The binder covers a stretch of β-sheet on the ribonuclease P protein component from the Terrabacteria group, along with the helices and loops beside it. Lysines and arginines surround exposed hydrophobic and aromatic side chains on this surface. The starting minibinder meets it with an extended N-terminal loop and two helices.

Target: MKKQYRVKKSEEIEKIIKEKNYKSNPYLTLYKRNNTETGHFRYAISVGKKIGNAVERNRIKRLITAVIDNLSIDLDSSTDVFIIARVQIKELSYDELKKQLEYLFRKQKLIKGEKNG

Starting design: MSKDFFLIDFDDDVDVDWDEIEELLDRLDKIQKNGSDDEEEIDKIHDRLLKLVKKEAEAQDKKEE

Folding the sequences together gives this model.
């Protein structure tokens, strides 16, 4: 993660959650906020300590980051997203996690390559 | 293309009640699954969730200064 564009996480996450614009399933909860000030897609991931030890939590973070990196060229540059990984996510393979995360991204209309009309 | 990414790692050293976070998130999932439009319940859940998540995010802000 680059530090040169650091934003206070608490203030930004508060703005995202206050929108109450969420989509969820048993594995993930995903909040969306429109944000035209930055000119690029931003996201934050929270991995709860009940998922496991540091190794297991880092695995989940790496999987989520990898899915987002694969989508990154297609993501809407005017959006902030907050992703909460739930305890059941540890049961998922990469392919299963990818499907669940991409589903929520589509439900939140985060992928700019998709037509709405 | 360069993107800003923010990672919040809920460290064991920060006293955040993750059991309560999971309970709140389960309630939100049930509301969404049932198609309920219980705005008062959704607001209560988010008021509490904000306090819990913000506490962790503020702790991370201090560590990364």
């Amino acid at each position: 993660m680059k530090k040169q564009y650091r934003v206070k996480k608490s203030e930004e996450i508060e703005k995202i959650i206050k929108e109450k614009n969420y989509k969820s399933n048993p594995y993930l909860t995903l909040y969306k906020r429109n944000n035209t000030e930055t000119g690029h897609f931003r996201y934050a991931i929270s991995v709860g300590k009940k998922i496991g030890n540091a190794v297991e939590r880092n695995r989940i973070k790496r999987l989520i980051t990898a899915v987002i990196d694969n989508l990154s060229i297609d993501l809407d540059s005017s959006t902030d997203v907050f992703i909460i990984a739930r305890v059941q996510i540890k049961e998922l393979s990469y392919d299963e996690l990818k499907k669940q995360l991409e589903y929520l991204f589509r439900k939140q209309k985060l992928i700019k390559g998709e037509k709405n009309g | 293309m360069s993107k800003d990414f923010f990672l919040i790692d809920f460290d064991d050293d920060v006293d955040v009640d993750w059991d309560e976070i999971e309970e709140l998130l389960d309630r939100l999932d049930k509301i969404q699954k049932n198609g309920s439009d219980d705005e008062e319940e959704i607001d209560k859940i988010h008021d509490r969730l904000l306090k819990l998540v913000k506490k962790e995010a503020e702790a991370q802000d201090k560590k990364e200064e």

All structures and binding outcomes here are computed predictions, not assay measurements. Mutations are always in the binder, and each candidate is built on, and compared with, the best design so far.

## Candidate 1

p.Leu28His replaces a helix 1 leucine that rests on target Tyr22 and hydrogen-bonds to it through the backbone. Computed for this mutation: weaker binding. Histidine still touches and bonds to Tyr22, but binder Asp29 loses its hydrogen bond to target Ser24. A nonpolar side chain may suit this ring better, and leucine stays.

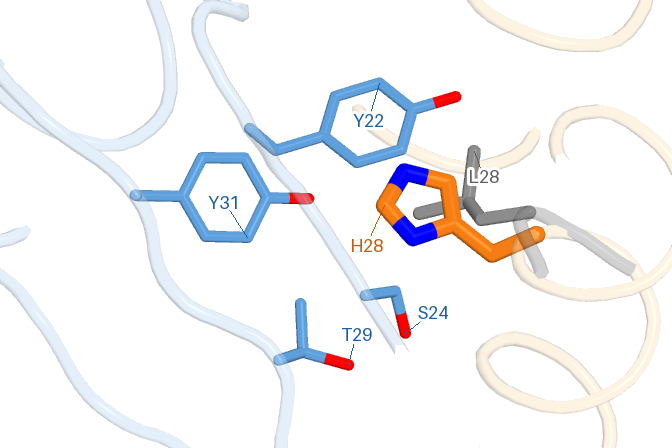
p.Leu28His, with the old side chain gray, the new one orange, and target Tyr22, Ser24 and Tyr31 blue. These views use one predicted model apiece and draw its polar contacts as dashes; the text counts only contacts that most of the models share.

## Candidate 2

p.Asp9Glu lengthens a loop residue salt-bridged to target Lys61. With it applied, predicted binding is maintained. Glutamate keeps the bridge and also lies against the lysine, so either acid seems adequate. It is not adopted.

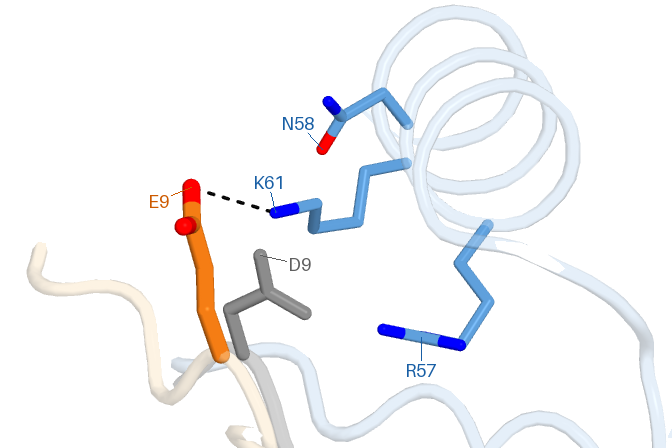
p.Asp9Glu near target Arg57, Asn58 and Lys61.

## Candidate 3

p.Leu28Val/p.Asp29Ser/p.His46Glu/p.Leu49Lys alters both helices. The first two positions touch target Tyr22, Ser24 and Asn25, and the other two cover target Lys20, Tyr22 and Tyr31. Should this set be adopted, the target is expected to be held far more weakly. No reliable bound arrangement emerges, so contacts cannot explain the result, though new charges against the tyrosines are a plausible cost. The set is dropped.

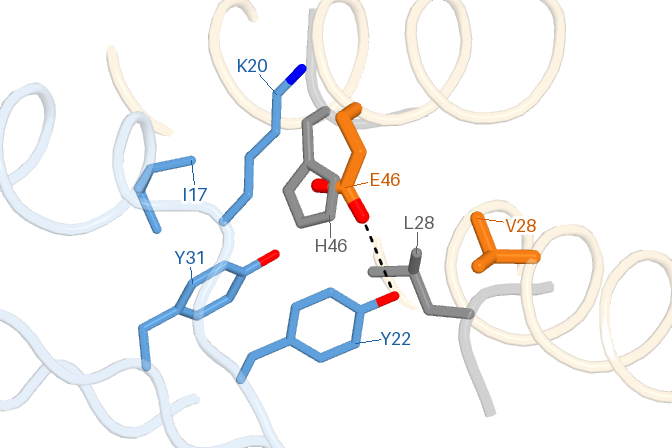
p.His46Glu/p.Leu28Val with target Ile17, Lys20, Tyr22 and Tyr31.

## Candidate 4

p.Phe6Leu/p.Glu22Asn/p.Leu28Gln/p.Glu58Asp changes side chains that meet, respectively, target Arg42 and Ala44, Arg86 and Val87, Tyr22, and Ser10. Computed for the combination: weaker binding. Binder Gln28 and Asp58 find hydrogen bonds, but Asn22 gives up the salt bridge to target Arg86, and Leu6 loses a backbone bond to target Ile45. Either loss could contribute, and nothing is kept.

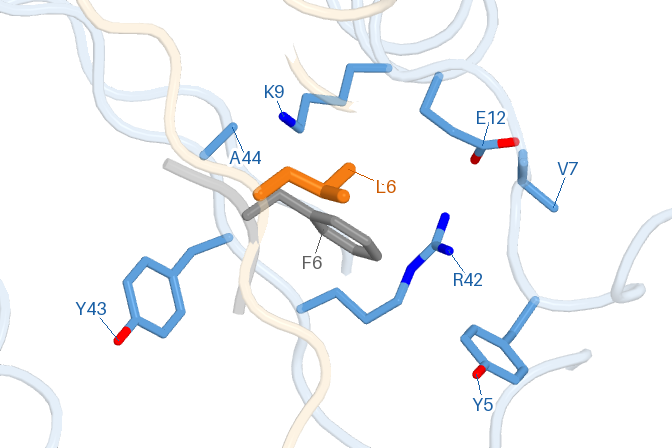
p.Phe6Leu with target Glu12, Arg42, Tyr43 and Ala44.

## Candidate 5

p.Phe6Gly/p.Asp43Ser removes a loop ring lying on target Arg42 and Ala44, and a helix 2 charge paired with target Lys20. With both applied, modelled binding is about the same. Binder Gly6 only grazes the target, but Phe5 picks up target Arg42 and Asp80, perhaps compensating. The serine hydrogen-bonds to Lys20. Neither mutation goes forward.

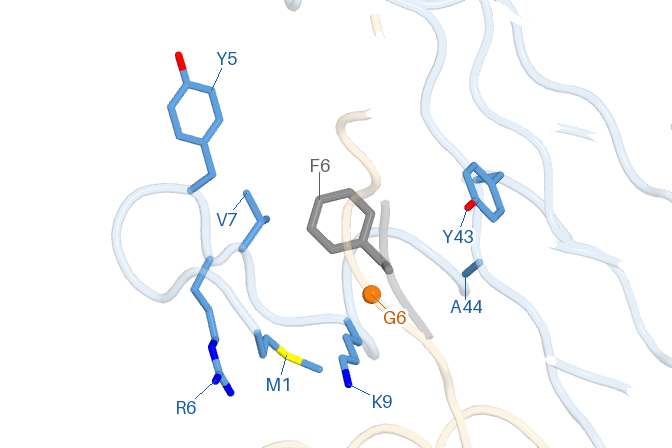
p.Phe6Gly near target Lys9, Tyr43 and Ala44.

## Candidate 6

p.Phe5Ile/p.Phe10Glu/p.Leu28Ile/p.His46Asp replaces residues touching target Tyr43, Ser46, Tyr22 and Tyr31, respectively. Should these be adopted, a far weaker hold is predicted. Binder Glu10 shifts to target Gly48 and Lys49, while binder Asp46 retains target Lys20 but reaches neither Tyr22 nor Tyr31. Uncovering those rings may hurt, although no single cause is isolated. The set is discarded.

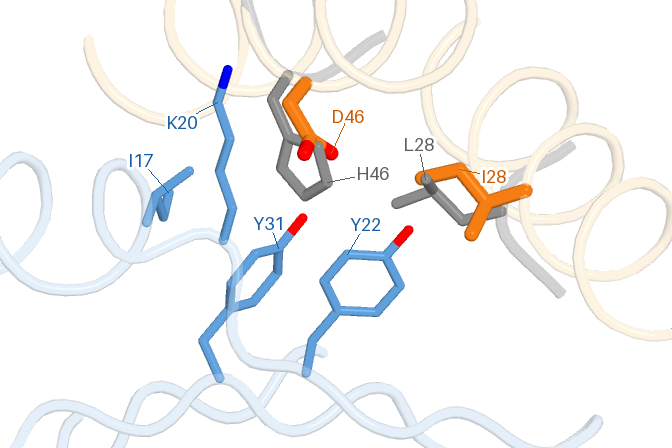
p.His46Asp/p.Leu28Ile with target Lys20, Tyr22 and Tyr31.

## Candidate 7

p.Lys3Glu reverses a charge near the N-terminus, beside target Ser72. Computed for the reversal: essentially unaltered binding. Glutamate meets target His40 instead, and binder Ile8 loses its backbone bond to target Ile45. This end of the loop seems adaptable, and lysine remains.

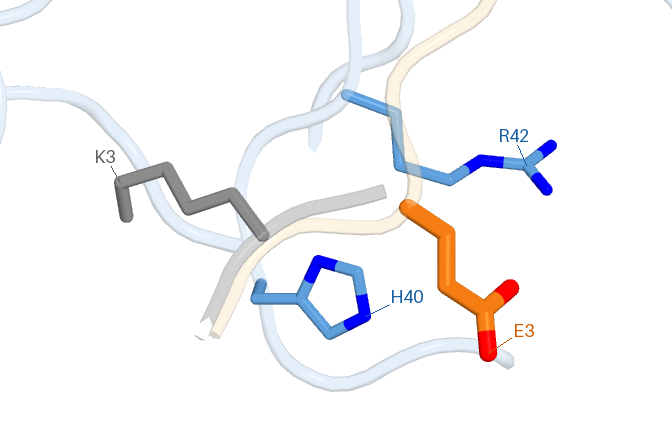
p.Lys3Glu near target His40 and Arg42, with the old binder laid onto the new pose.

## Candidate 8

p.Val14Gly/p.Glu22Leu/p.Gln32Thr/p.Leu50His spans the loop and both helices. The valine skims target Lys49, the glutamate pairs with Arg86, the glutamine bonds to the Ser24 backbone, and the leucine covers Glu14, Ile17 and Lys18. With all applied, predicted binding is greatly reduced. Binder Leu22 touches only target Lys50, binder Thr32 bonds to target Tyr22 instead, and binder His50 leaves target Ile17. Lost charge pairing and hydrophobic cover may share the blame. None is retained.

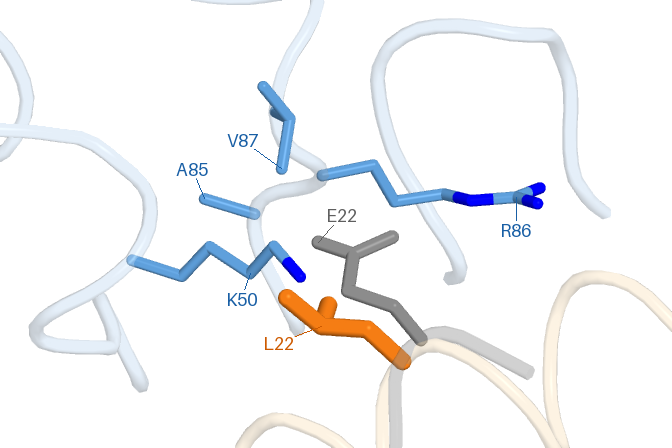
p.Glu22Leu with target Lys50, Arg86 and Val87.

## Candidate 9

p.Trp18Phe/p.Gln60Tyr shrinks a helix 1 ring set against target Gly48, Lys50 and Ile84, and changes a helix 2 residue with no lasting contact. Should the pair be adopted, the target is expected to be held about equally tightly. The phenylalanine meets target Gly48 and Lys49, and the tyrosine reaches target Lys9, possibly offsetting the smaller ring. The pair is set aside.

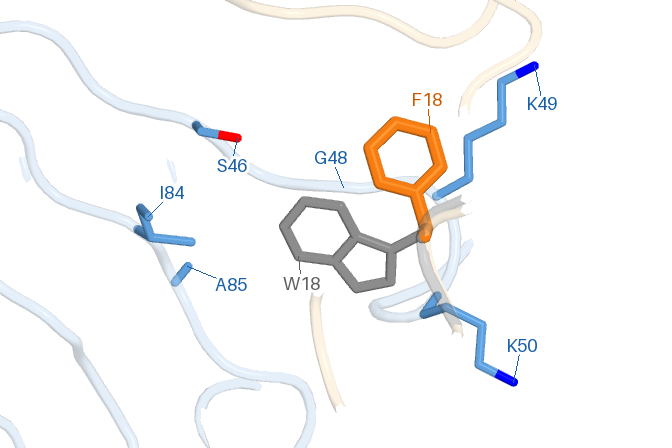
p.Trp18Phe with target Gly48, Lys49, Lys50 and Ile84.

## Candidate 10

p.Ser2Pro/p.Phe6Gly/p.His46Asn/p.Glu64Asp changes residues that respectively brush target His40, cover Arg42 and Ala44, bond to Tyr31 and pair with Lys9. Computed for this set: little change in binding. The Tyr31 and Lys9 interactions survive. Proline settles on target Phe41, Ile68 and Ser72, while glycine makes scant contact and binder Glu22 loses its salt bridge. Gains and losses may cancel, and the starting design stands.

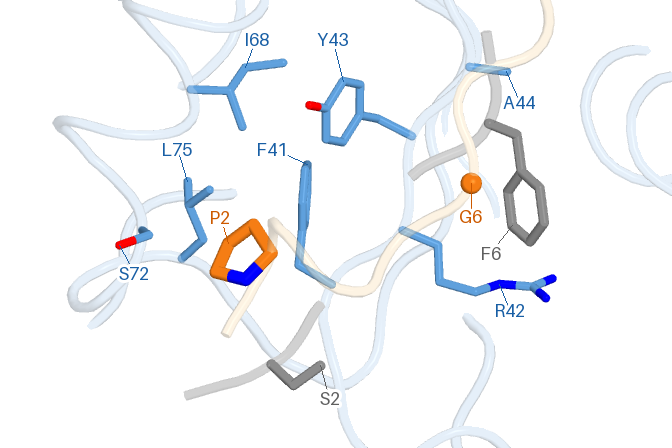
p.Phe6Gly/p.Ser2Pro with target Phe41, Tyr43, Ile68 and Ser72.

## Candidate 11

p.Asp4Pro/p.Asp9Glu/p.Asp29Glu/p.Glu56Gln replaces four acids. The first touches target His40 and Arg42, the second Lys61, and the third Ser24 and Asn25, while the fourth has no stable partner. With these applied, predicted binding is enhanced.

Binder Glu29, in helix 1, lies along target Ser24 to Pro26 and forms a salt bridge with target Arg86. The proline and glutamine make little or no contact, and p.Asp9Glu is neutral on its own. The longer reach at position 29 is therefore a plausible contributor, though it is not isolated. All four mutations carry forward.

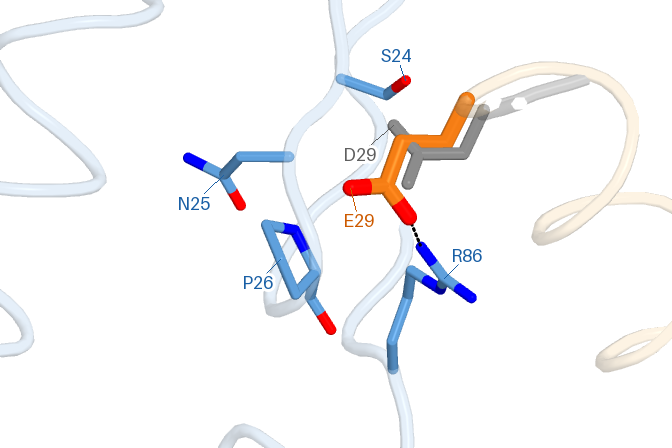
p.Asp29Glu with target Ser24, Asn25, Pro26 and Arg86.

## Candidate 12

p.Leu7Tyr/p.Phe10Leu changes a loop leucine resting on target Ile45 and Lys61, and a phenylalanine now beside target Gly48. Should both be adopted, a tighter hold is predicted. The tyrosine covers target Tyr43 and Ile45, and the new leucine tucks against target Ile13, Ser46 and Phe82. Binder Ile8 also gains a backbone hydrogen bond to target Tyr43. Together the mutations appear to seat the loop better along the sheet, and both are kept.

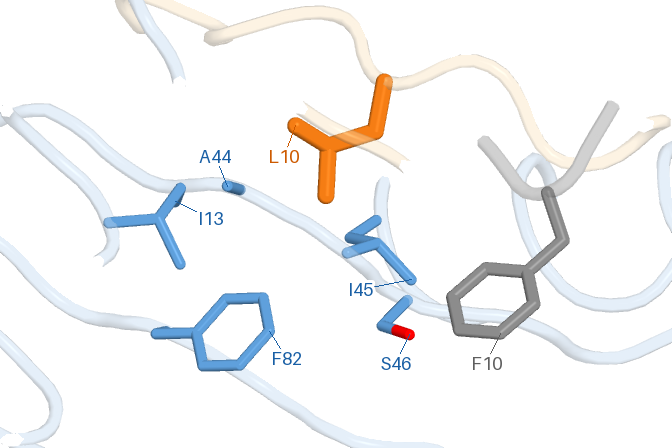
p.Phe10Leu with target Ile13, Ser46 and Phe82, the old binder laid onto the new pose.

## Candidate 13

p.Leu25Ile reshapes a helix 1 side chain lying on target Thr29, Ile84 and Arg86. Computed for the swap: about the same binding. Isoleucine leaves Thr29 but keeps the other partners, which apparently suffices. Leucine stays.

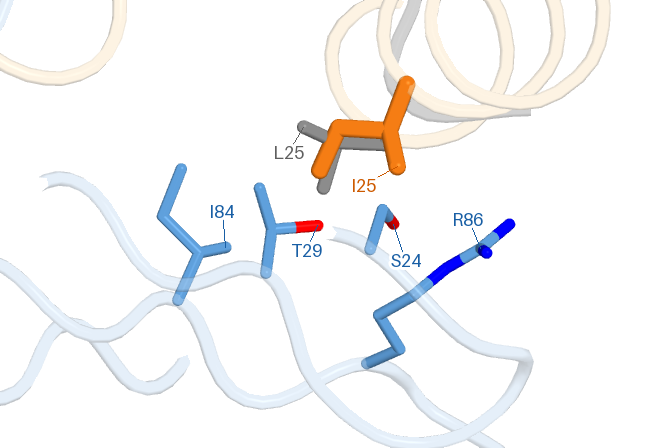
p.Leu25Ile with target Thr29, Ile84 and Arg86.

## Candidate 14

p.Glu22Gln neutralizes the helix 1 acid that pairs with target Arg86 and bonds to the Val87 backbone. With it applied, modelled binding is reduced. Glutamine bonds to the backbone of target Ala85 and Val87 but cannot form the salt bridge. Because size hardly changes, the missing charge is the likely cause. Glutamate is retained.

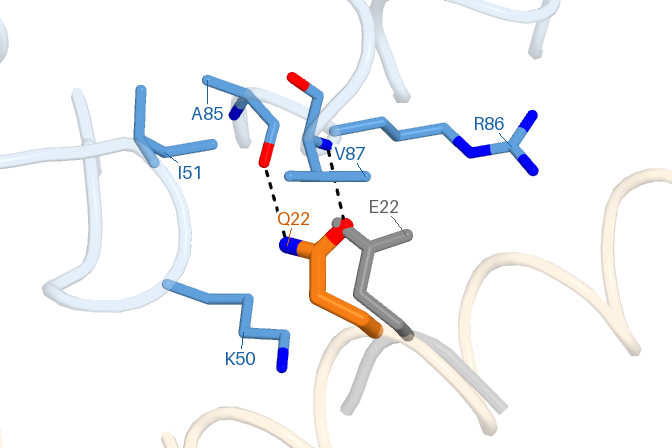
p.Glu22Gln with target Ala85, Arg86 and Val87.

## Candidate 15

p.Asp61Ile replaces a helix 2 aspartate that hydrogen-bonds to the backbone of target Lys9 and Ser10, and to the serine side chain. Should it be adopted, the target is expected to be held far more weakly. Isoleucine touches only target Arg6, and binder Lys54 and Ala57 lose nearby contacts. Aspartate probably caps the start of the target helix by accepting bonds from exposed backbone amides, which a hydrocarbon cannot do. The mutation is rejected.

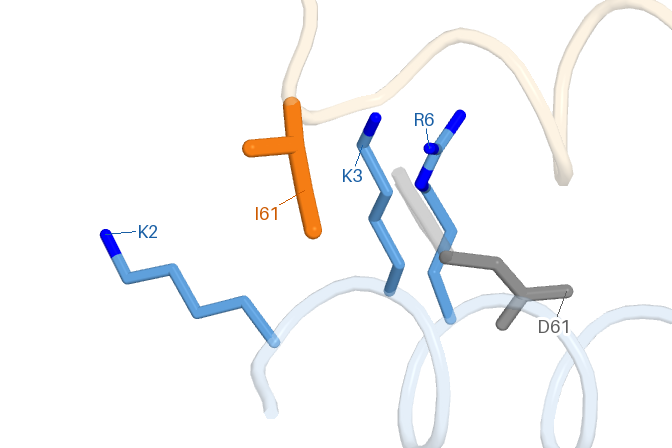
p.Asp61Ile with target Lys2, Lys3 and Arg6, the old binder laid onto the new pose.

## Candidate 16

p.Asp12Glu/p.Asp43Gln alters a loop acid paired with target Arg57 and Lys61, and a helix 2 acid paired with target Lys20. Computed for the pair: weaker binding. Glutamate keeps its bridges but loses a backbone hydrogen bond to Arg57, and glutamine offers Lys20 a hydrogen bond without charge. Since serine at binder position 43 is tolerated in candidate 5, altered loop geometry may matter, but the effects are not separated. Both aspartates stay.

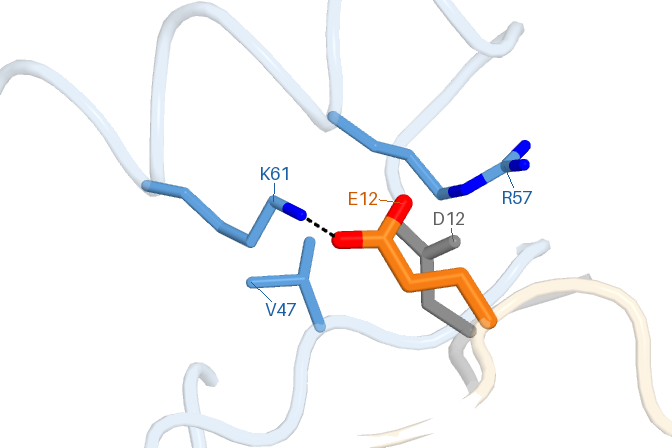
p.Asp12Glu with target Val47, Arg57 and Lys61.

## Candidate 17

p.Phe6Gly removes the ring from a loop residue that now touches target His40 and Arg42 and pairs its backbone with target Tyr43. With it applied, predicted binding is enhanced. Glycine preserves the backbone bond, binder Phe5 moves onto target His40, and binder Pro4 and Tyr7 reach target Thr65. Added flexibility may let the remodelled loop settle closer. Candidates 5 and 10 include this mutation but lose the backbone bond and show no gain, so the benefit seems to depend on the neighbouring residues. It is kept.

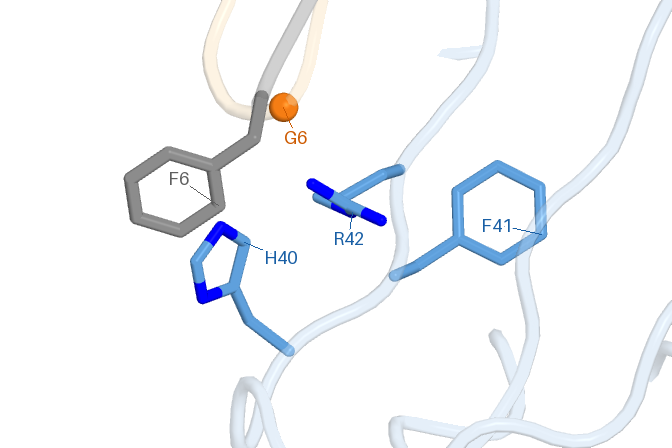
p.Phe6Gly with target His40, Phe41 and Arg42.

## What the predictions favor

The best design overall carries p.Asp4Pro/p.Phe6Gly/p.Leu7Tyr/p.Asp9Glu/p.Phe10Leu/p.Asp29Glu/p.Glu56Gln. It is predicted to bind far better than the start, with a confidently modelled interface.

Final design: MSKPFGYIELDDDVDVDWDEIEELLDRLEKIQKNGSDDEEEIDKIHDRLLKLVKKQAEAQDKKEE

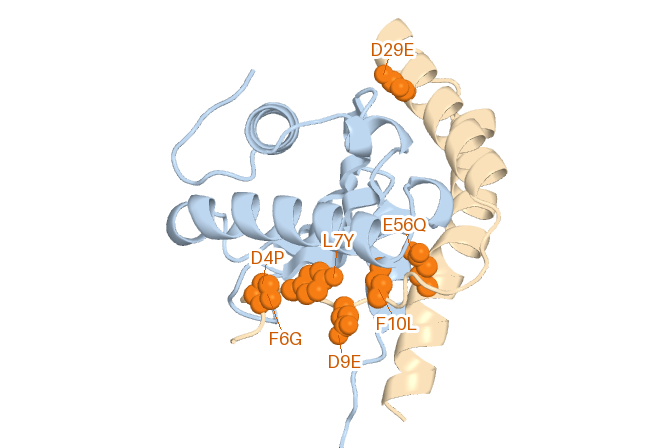
The final complex, with the target pale blue, the binder pale orange, and side chains that differ from the start as orange spheres.

Along the target's sheet, the predictions favor a loop that pairs its backbone with target Tyr43 through binder Gly6 and Ile8. An aromatic residue at binder position 7 and a leucine at 10 together cover the adjoining hydrophobic surface, and glycine at 6 helps in that setting. On the helices, binder Trp18 and Leu25 lie on target Ile84, binder Leu28, His46 and Leu49 cover target Tyr22 and Tyr31, and binder Leu50 meets target Ile17.

Around this core, the predictions favor well-placed acids. The clearest cases are binder Asp61 at the target Lys9–Ser10 backbone and binder Glu22 at target Arg86. Binder Glu29, also at Arg86, and binder Asp12, at target Arg57 and Lys61, have support only from combined mutations. Binder positions 3, 9 and 25 tolerate the substitutions tried.

The changes to avoid are a hydrophobic residue at binder position 61, loss of the charge at 22, histidine at 28, and combinations that put new charges against target Tyr22 and Tyr31.